Biochemist: The target is an SRPBCC family protein: MDDGFAHITSVHSSCMPEKAFARLSDLSQLTDWNFNLKEIQMMGENLARGVLKLNGESILIRLSMDQEMRILHFHLGNSMDSLIPRIMIRVLSHSFQGESTTGCVITMIAWKVAGMDEERWRGLKAAHEYEILQIKAILESKEC

The starting minibinder is: GMTIAEVLDFAQRKGEGLSKYYKAELARVAADPRSSPEDFERVMDLFIDDLEALAREFRASLEEAEREARQ

Backbone model:
Amino acid sequence: MDDGFAHITSVHSSCMPEKAFARLSDLSQLTDWNFNLKEIQMMGENLARGVLKLNGESILIRLSMDQEMRILHFHLGNSMDSLIPRIMIRVLSHSFQGESTTGCVITMIAWKVAGMDEERWRGLKAAHEYEILQIKAILESKEC
Amino acid sequence: GMTIAEVLDFAQRKGEGLSKYYKAELARVAADPRSSPEDFERVMDLFIDDLEALAREFRASLEEAEREARQ
Repeated sequence: MDDGFAHITSVHSSCMPEKAFARLSDLSQLTDWNFNLKEIQMMGENLARGVLKLNGESILIRLSMDQEMRILHFHLGNSMDSLIPRIMIRVLSHSFQGESTTGCVITMIAWKVAGMDEERWRGLKAAHEYEILQIKAILESKEC
Repeated sequence: GMTIAEVLDFAQRKGEGLSKYYKAELARVAADPRSSPEDFERVMDLFIDDLEALAREFRASLEEAEREARQ
């Protein structure tokens, strides 16, 4: 769903919600599913520098987490002073949806920044629609 | 039909191939002194088109595989 301010996509997974959350919270493994990131260098517990695949530029990534709600906020920027929340992932247990089966729904949200090029925004949306499937693939092949 | 695992594996391989192909195409265009900014944007548009189509196709295949698995 894209309303000009945010893009939202989701997928069902049979992976246990706590395992899905743990896997997605590991910044050192971000290149396994993030389409446009070819390298990541850890700079701290929840801080990393990444190299973008398509243009070779560097970006800082800070992960902020809410363990109880299983919410992951990825803050992106070119410097420590310019990190803003751009992407959220939430892992929601099937039990919160009234399902009796093990598993979760994984939802990814991206926020459009002011002045962002429309082609870049369209590319980000397309990447996220692919990336959510990669997340499911990784979780169901290795974590579940 | 394909299983859920087969759909996801196939989508992953196709996405990796697409990324590698367009990274090489963008690099080739960026390195060619005869190319224009319009040539680079054209390759980017094709990449975005293909990625959108790939994601849409495999989400539909995944939904079908999930429906079959529930029966």

Structural biologist: Every structure and binding outcome here is computed rather than measured.

Biochemist: Tell me whether the binder mutations Glu52→His + Arg59→Tyr affect binding.

Structural biologist: They seem to: predicted binding weakens. On helix 2, Glu52 and Arg59 form salt bridges with target Arg122 and Glu129, and Arg59 hydrogen-bonds to target Thr9 and Ser10. The variant cannot be placed reliably, but losing both charges is a plausible cause.

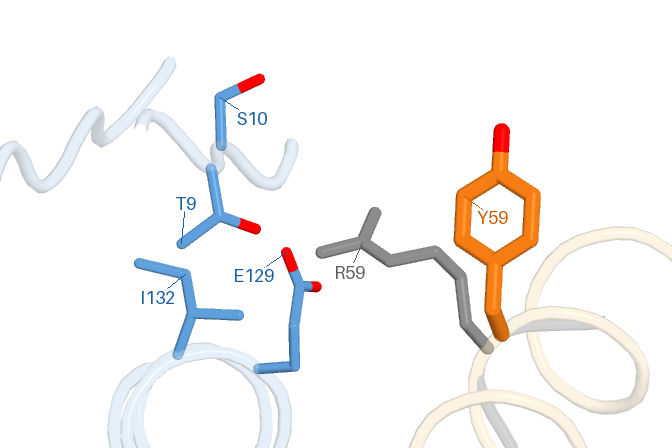
Arg59→Tyr overlaid on the earlier pose, with the old side chain gray, the new orange, and target Thr9, Ser10 and Glu129 blue. Only one of the repeated predictions is pictured each time, with dashes for its possible hydrogen bonds; some don't hold up in repeat predictions, and the text doesn't count them.

Biochemist: Does Leu51→Gly + Glu52→Ser weaken the interaction?

Structural biologist: Yes, in the prediction, which leaves the pose uncertain. Binder Leu51 normally nestles among target Phe35, Ala126, Ala127 and Tyr130. Glycine would empty that space and could loosen the helix, while serine forfeits the bridge to target Arg122.

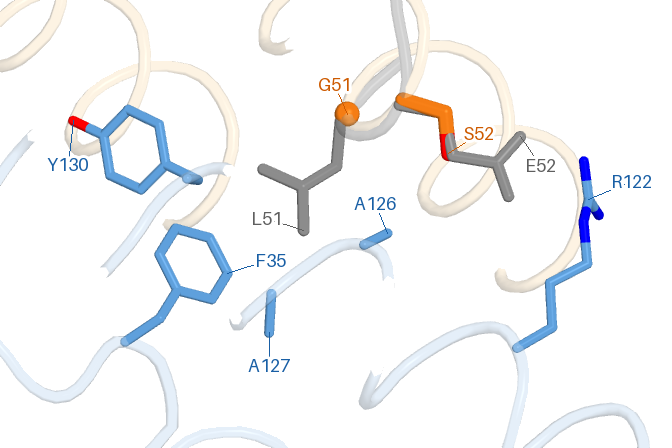
Leu51→Gly + Glu52→Ser on the earlier pose, near target Phe35, Arg122 and Tyr130.

Biochemist: What is the expected outcome of Leu8→Tyr + Leu62→Glu?

Structural biologist: Probably diminished binding. Both leucines lie against target Lys136, and Leu8 also meets target Ala137. No dependable pose emerges, so I can only suggest that added bulk or charge disturbs this packing.

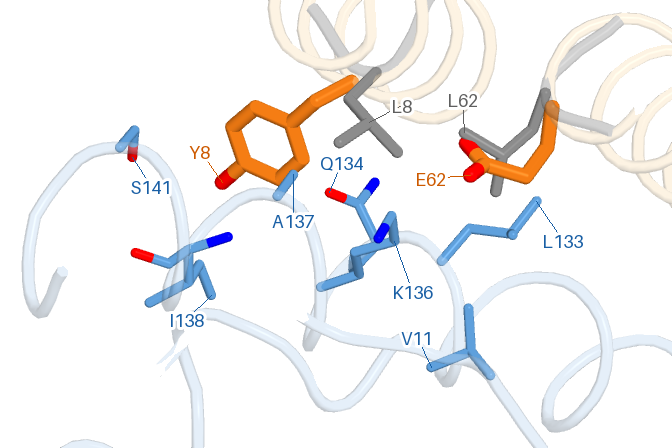
Leu8→Tyr + Leu62→Glu on the earlier pose, near target Lys136 and Ala137.

Biochemist: How does Ser19→Asn + Arg34→Glu affect the favourability of binding?

Structural biologist: It is predicted to rise greatly, making this the working design. On helix 1, Ser19 simply rests against target Phe35. The longer asparagine keeps that contact, hydrogen-bonds to Phe35's backbone and reaches target Lys53. Binder loop residue 34 makes no lasting contact in either form, so Asn19 is the likelier contributor, though it is not tested alone. Elsewhere, binder Ile4 and Leu8 gain packing overall, while Gln12 loses some.

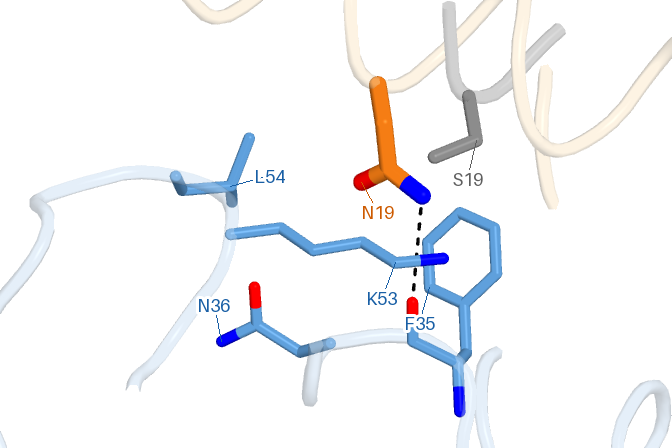
Ser19→Asn beside target Phe35, Asn36 and Lys53.

Biochemist: True or false: the Met44→Glu + Leu54→Gln + Leu62→Gln variant and the working design bind about equally?

Structural biologist: False; its predicted binding is far worse. The original side chains cover target Glu119, Tyr130, and Leu133 with Ala137, respectively. The new arrangement is unresolved, but all three hydrophobic residues turn polar, and Glu44 could repel target Glu119.

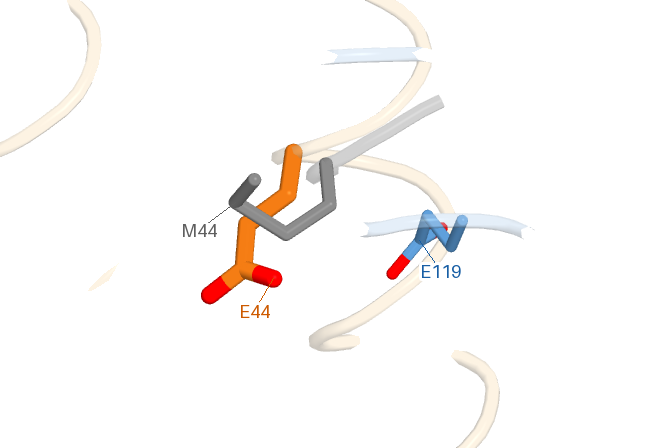
Met44→Glu on the earlier pose, beside target Glu119.

Biochemist: Tell me whether Lys23→Arg + Ala55→Asn + Leu62→Met changes binding.

Structural biologist: It seems to: computed binding weakens sharply, with no trustworthy pose. Beforehand, Lys23 contacts target Leu54, Ala55 fits against target Glu129 and Tyr130, and Leu62 meets target Leu133 and Ala137. Polar asparagine may suit that close fit poorly, but the effects cannot be separated.

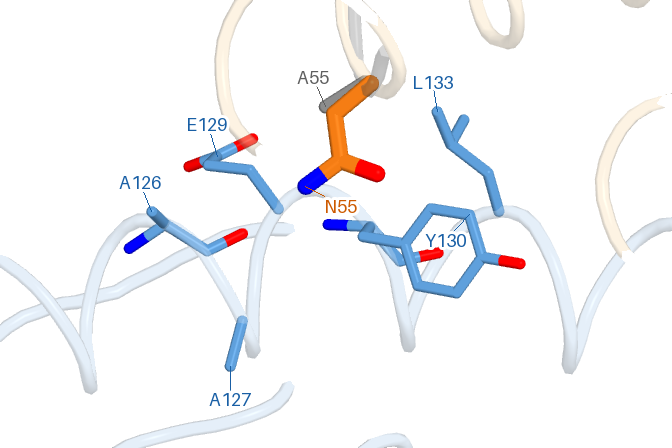
Ala55→Asn on the earlier pose, near target Glu129 and Tyr130.

Biochemist: Does Phe58→Tyr + Glu66→Val weaken the interaction?

Structural biologist: No, the modelled interaction tightens, and both mutations join the working design. Tyr58 preserves the ring's contacts with target Tyr130, Leu133, Gln134 and Ala137, and adds a hydrogen bond to Gln134. Val66 gives up a salt bridge to target Lys136 but removes a negative charge near target Glu140. Either change could help.

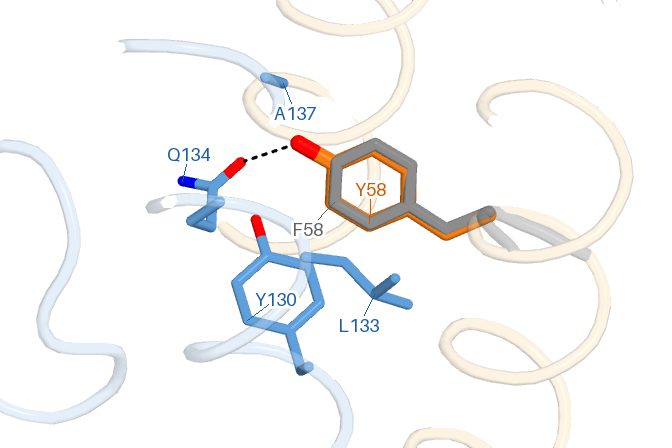
Phe58→Tyr among target Tyr130, Leu133, Gln134 and Ala137.

Biochemist: What should I expect from Gly15→Met + Asp45→Asn?

Structural biologist: Much weaker predicted binding. Methionine presses against target Phe35 and Tyr130, which glycine only grazes, but binder Ala11 loses its hydrogen bond to Tyr130 and binder Asn19 its packing against Phe35, suggesting crowding. Neutral Asn45 also surrenders a salt bridge to target Arg122.

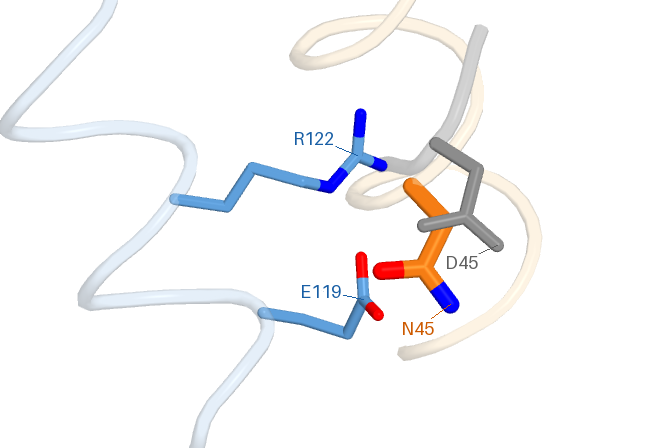
Asp45→Asn beside target Glu119 and Arg122.

Biochemist: How is binding favourability affected by Asn19→Arg + Leu26→Ala?

Structural biologist: It falls steeply in the prediction. Arg19 still touches target Phe35 and Lys53, but lacks the backbone hydrogen bond and puts positive charge beside that lysine, both probably costly. Ala26 loses a marginal contact with target Leu54.

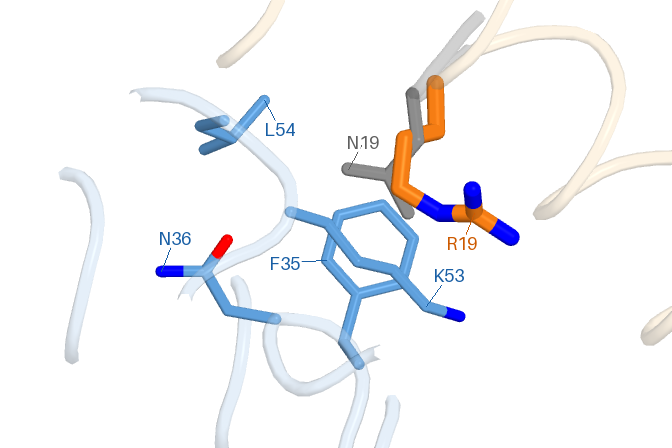
Asn19→Arg beside target Phe35 and Lys53.

Biochemist: Claim: Glu41→Arg + Asp45→Ser leaves binding about equal. True or false?

Structural biologist: False; modelled binding is far worse. Residue 41 loses only a faint contact with target Glu119, but Ser45 cannot form the salt bridge to target Arg122, and binder Met44 and Tyr58 lose some packing. Both designs replacing Asp45 suffer, suggesting its charge matters, although neither isolates it.

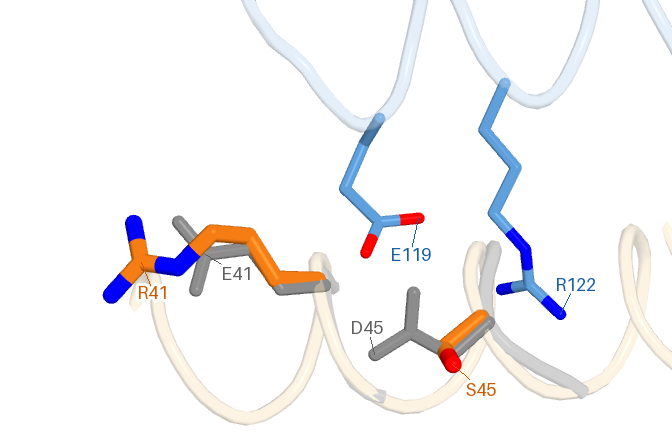
Glu41→Arg + Asp45→Ser near target Glu119 and Arg122.

Biochemist: Tell me whether Asn19→Glu + Phe47→Val + Leu62→Gln affects binding.

Structural biologist: Predicted binding drops greatly, and the pose is unclear. Glutamate lacks the amide with which Asn19 bonds to target Phe35. Valine would cover less of target Phe35 and Leu54 than Phe47 does, and Gln62 would bring polarity to target Leu133 and Ala137.

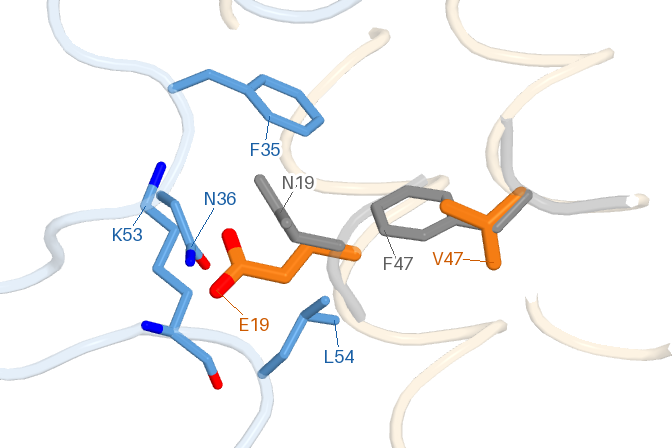
Asn19→Glu + Phe47→Val on the earlier pose, near target Phe35 and Leu54.

Biochemist: Does Gln12→His + Ile48→Gln weaken the interaction?

Structural biologist: Yes, by a large predicted margin. Residue 12 stays peripheral. Ile48 lies across target Glu119, Arg122 and Gly123; glutamine trades the Glu119 packing for a backbone hydrogen bond, and binder Glu16 gains a bridge to target Lys53. These contacts don't explain the loss, though burying an amide may be costly.

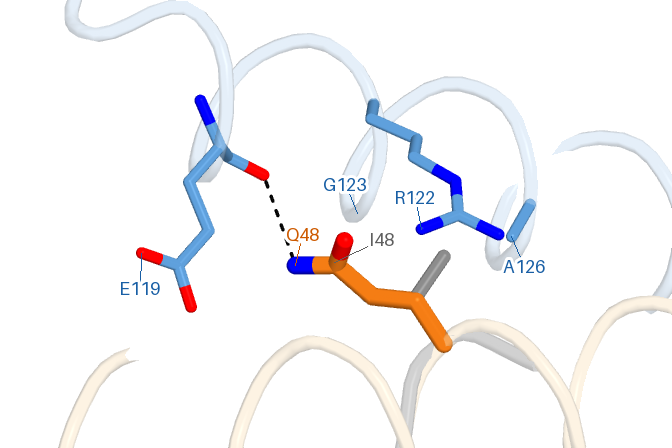
Ile48→Gln against target Glu119, Arg122 and Gly123.

Biochemist: What is the expected outcome of Leu8→His + Leu54→Arg?

Structural biologist: Greatly diminished binding is expected. His8 retains leucine's contacts with target Ala137 and Ile138, but binder residue 54 nearly lets go of target Tyr130, and binder Tyr58 loses its hydrogen bond to target Gln134. Both sites may prefer hydrophobic side chains.

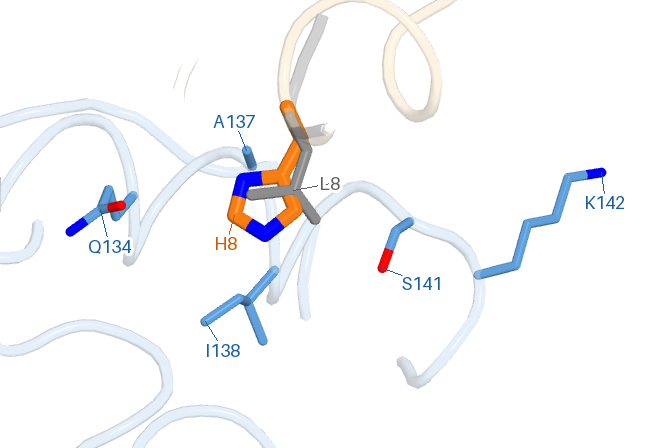
Leu8→His beside target Ala137 and Ile138.

Biochemist: What happens to binding favourability with Ile4→Arg + Tyr58→Leu + Arg70→Asp?

Structural biologist: It is computed to fall sharply, without a reliable pose. Leucine lacks Tyr58's ring and cannot reproduce its hydrogen bond to target Gln134. Arginine may disrupt Ile4's packing against target Glu140 and Ser141, while Arg70 has no stable contact to lose.

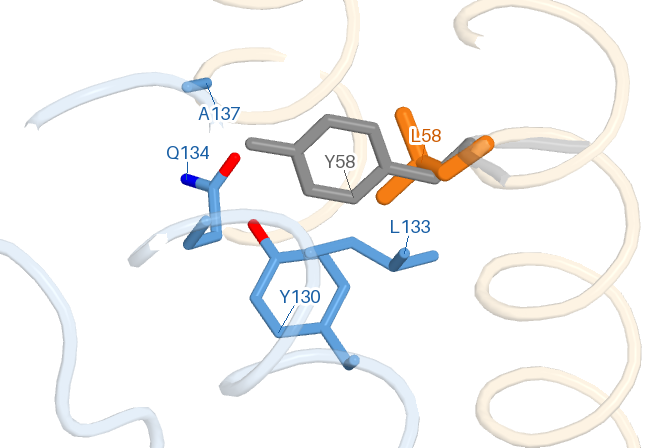
Tyr58→Leu among target Tyr130, Leu133 and Gln134.

Biochemist: True or false: Leu8→Ile + Leu62→Phe binds about as well as the working design?

Structural biologist: False; it is predicted to bind far worse. Residue 8 loses target Ile138, residue 62 loses target Leu133, and binder Ile4 loses its packing, despite gains at binder Glu52 and Arg59. Both replacements are hydrophobic, so shape seems to matter too.

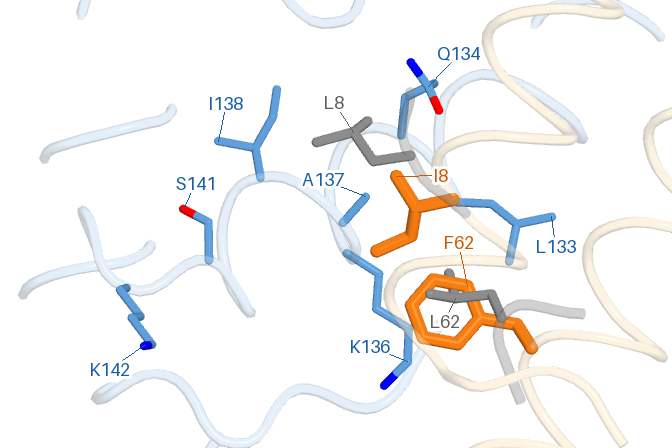
Leu8→Ile + Leu62→Phe near target Leu133, Ala137 and Ile138.

Biochemist: Tell me whether Ala5→Gly + Lys23→Ala affects binding.

Structural biologist: It doesn't appear to in the prediction, so the working design stays. Residue 5 skims target Ser141 either way. Ala23 keeps the contact with target Leu54 and removes a positive charge near target Lys38, with no evident net benefit.

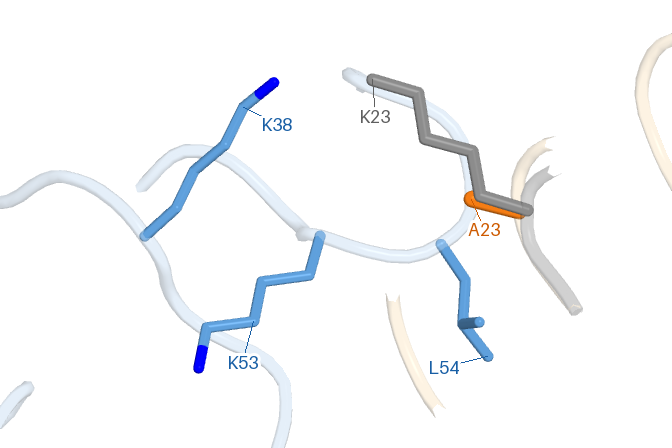
Lys23→Ala near target Lys38, Lys53 and Leu54.

Biochemist: Does Ala11→Ile + Lys23→Glu weaken the interaction?

Structural biologist: Yes, modelled binding is much weaker. Glu23 exchanges packing against target Leu54 for a salt bridge to target Lys53. Ile11 meets target Tyr130 and Leu133, but the backbone hydrogen bond to Tyr130 disappears, and binder Ile4 and Leu8 lose contacts. The branched isoleucine may displace helix 1.

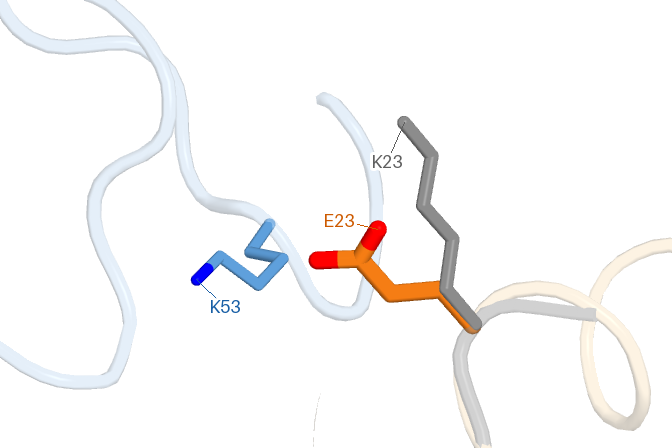
Lys23→Glu beside target Lys53, with the old binder overlaid on the new pose.

Biochemist: What do you expect from Leu54→Ile + Tyr58→Asp + Arg70→Ile?

Structural biologist: Far poorer predicted binding, with no settled placement. Binder Leu54 and Tyr58 both normally lean on target Tyr130, whereas Arg70 lies outside the interface. Putting a short, charged aspartate in place of the aromatic ring is the likeliest problem.

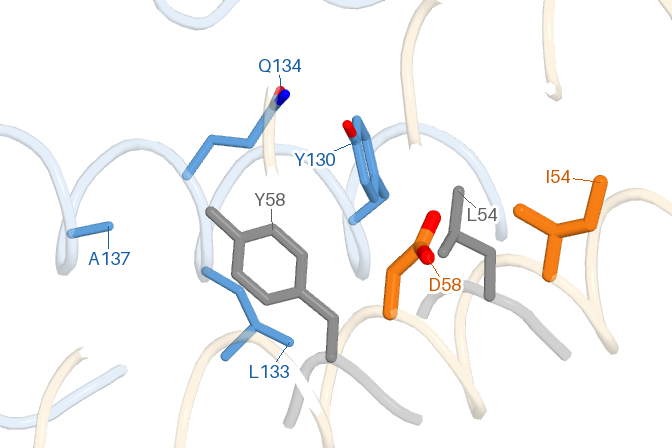
Leu54→Ile + Tyr58→Asp near target Tyr130, Leu133 and Gln134.

Biochemist: How does Ala11→Tyr + Ala55→Val + Ser61→Ala affect binding favourability?

Structural biologist: It is predicted to go up, and all three are kept. Tyr11 retains the backbone hydrogen bond to target Tyr130, Val55 still meets target Glu129 and Tyr130, and residue 61 remains out of steady contact. Binder Tyr58 loses target Ala137. Valine may fill its space better, but the contacts don't explain the gain.

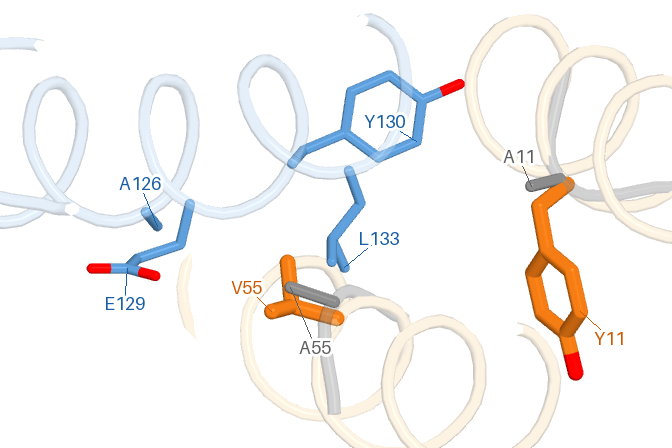
Ala11→Tyr + Ala55→Val near target Glu129, Tyr130 and Leu133.

Biochemist: Which design is best overall?

Structural biologist: That last one, predicted to bind far better than the start. It carries Ala11→Tyr + Ser19→Asn + Arg34→Glu + Ala55→Val + Phe58→Tyr + Ser61→Ala + Glu66→Val.

Its sequence is: GMTIAEVLDFYQRKGEGLNKYYKAELARVAADPESSPEDFERVMDLFIDDLEALVREYRAALEEAVREARQ

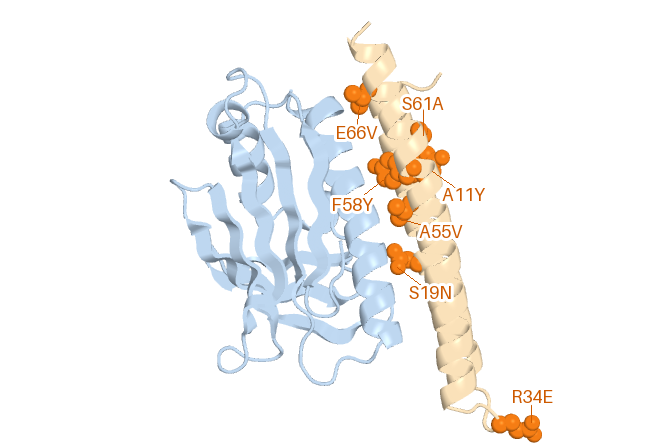
The final complex, with the target pale blue, the binder pale orange and side chains differing from the start as orange spheres.

Biochemist: What does this target want from a binder?

Structural biologist: The predictions favour well-fitted hydrophobic side chains: binder Phe47 and Leu51 against target Phe35; binder Leu51, Leu54 and Val55 around target Tyr130; and binder Ile4, Leu8, Met44, Ile48 and Leu62 along the helical surface from target Glu119 to Ser141.

They also favour hydrogen bonds from a neutral amide at binder position 19 to target Phe35, a tyrosine at 58 to target Gln134, and the backbone at 11 to target Tyr130. Acidic binder residues 45, 49 and 52 pair with target Arg122, and binder Arg59 with target Glu129.

They argue against removing those charges, making the packing residues polar, crowding position 15, charging position 19 or reshaping the leucines at 8 and 62. Since every design combines mutations, each single-position preference remains an inference.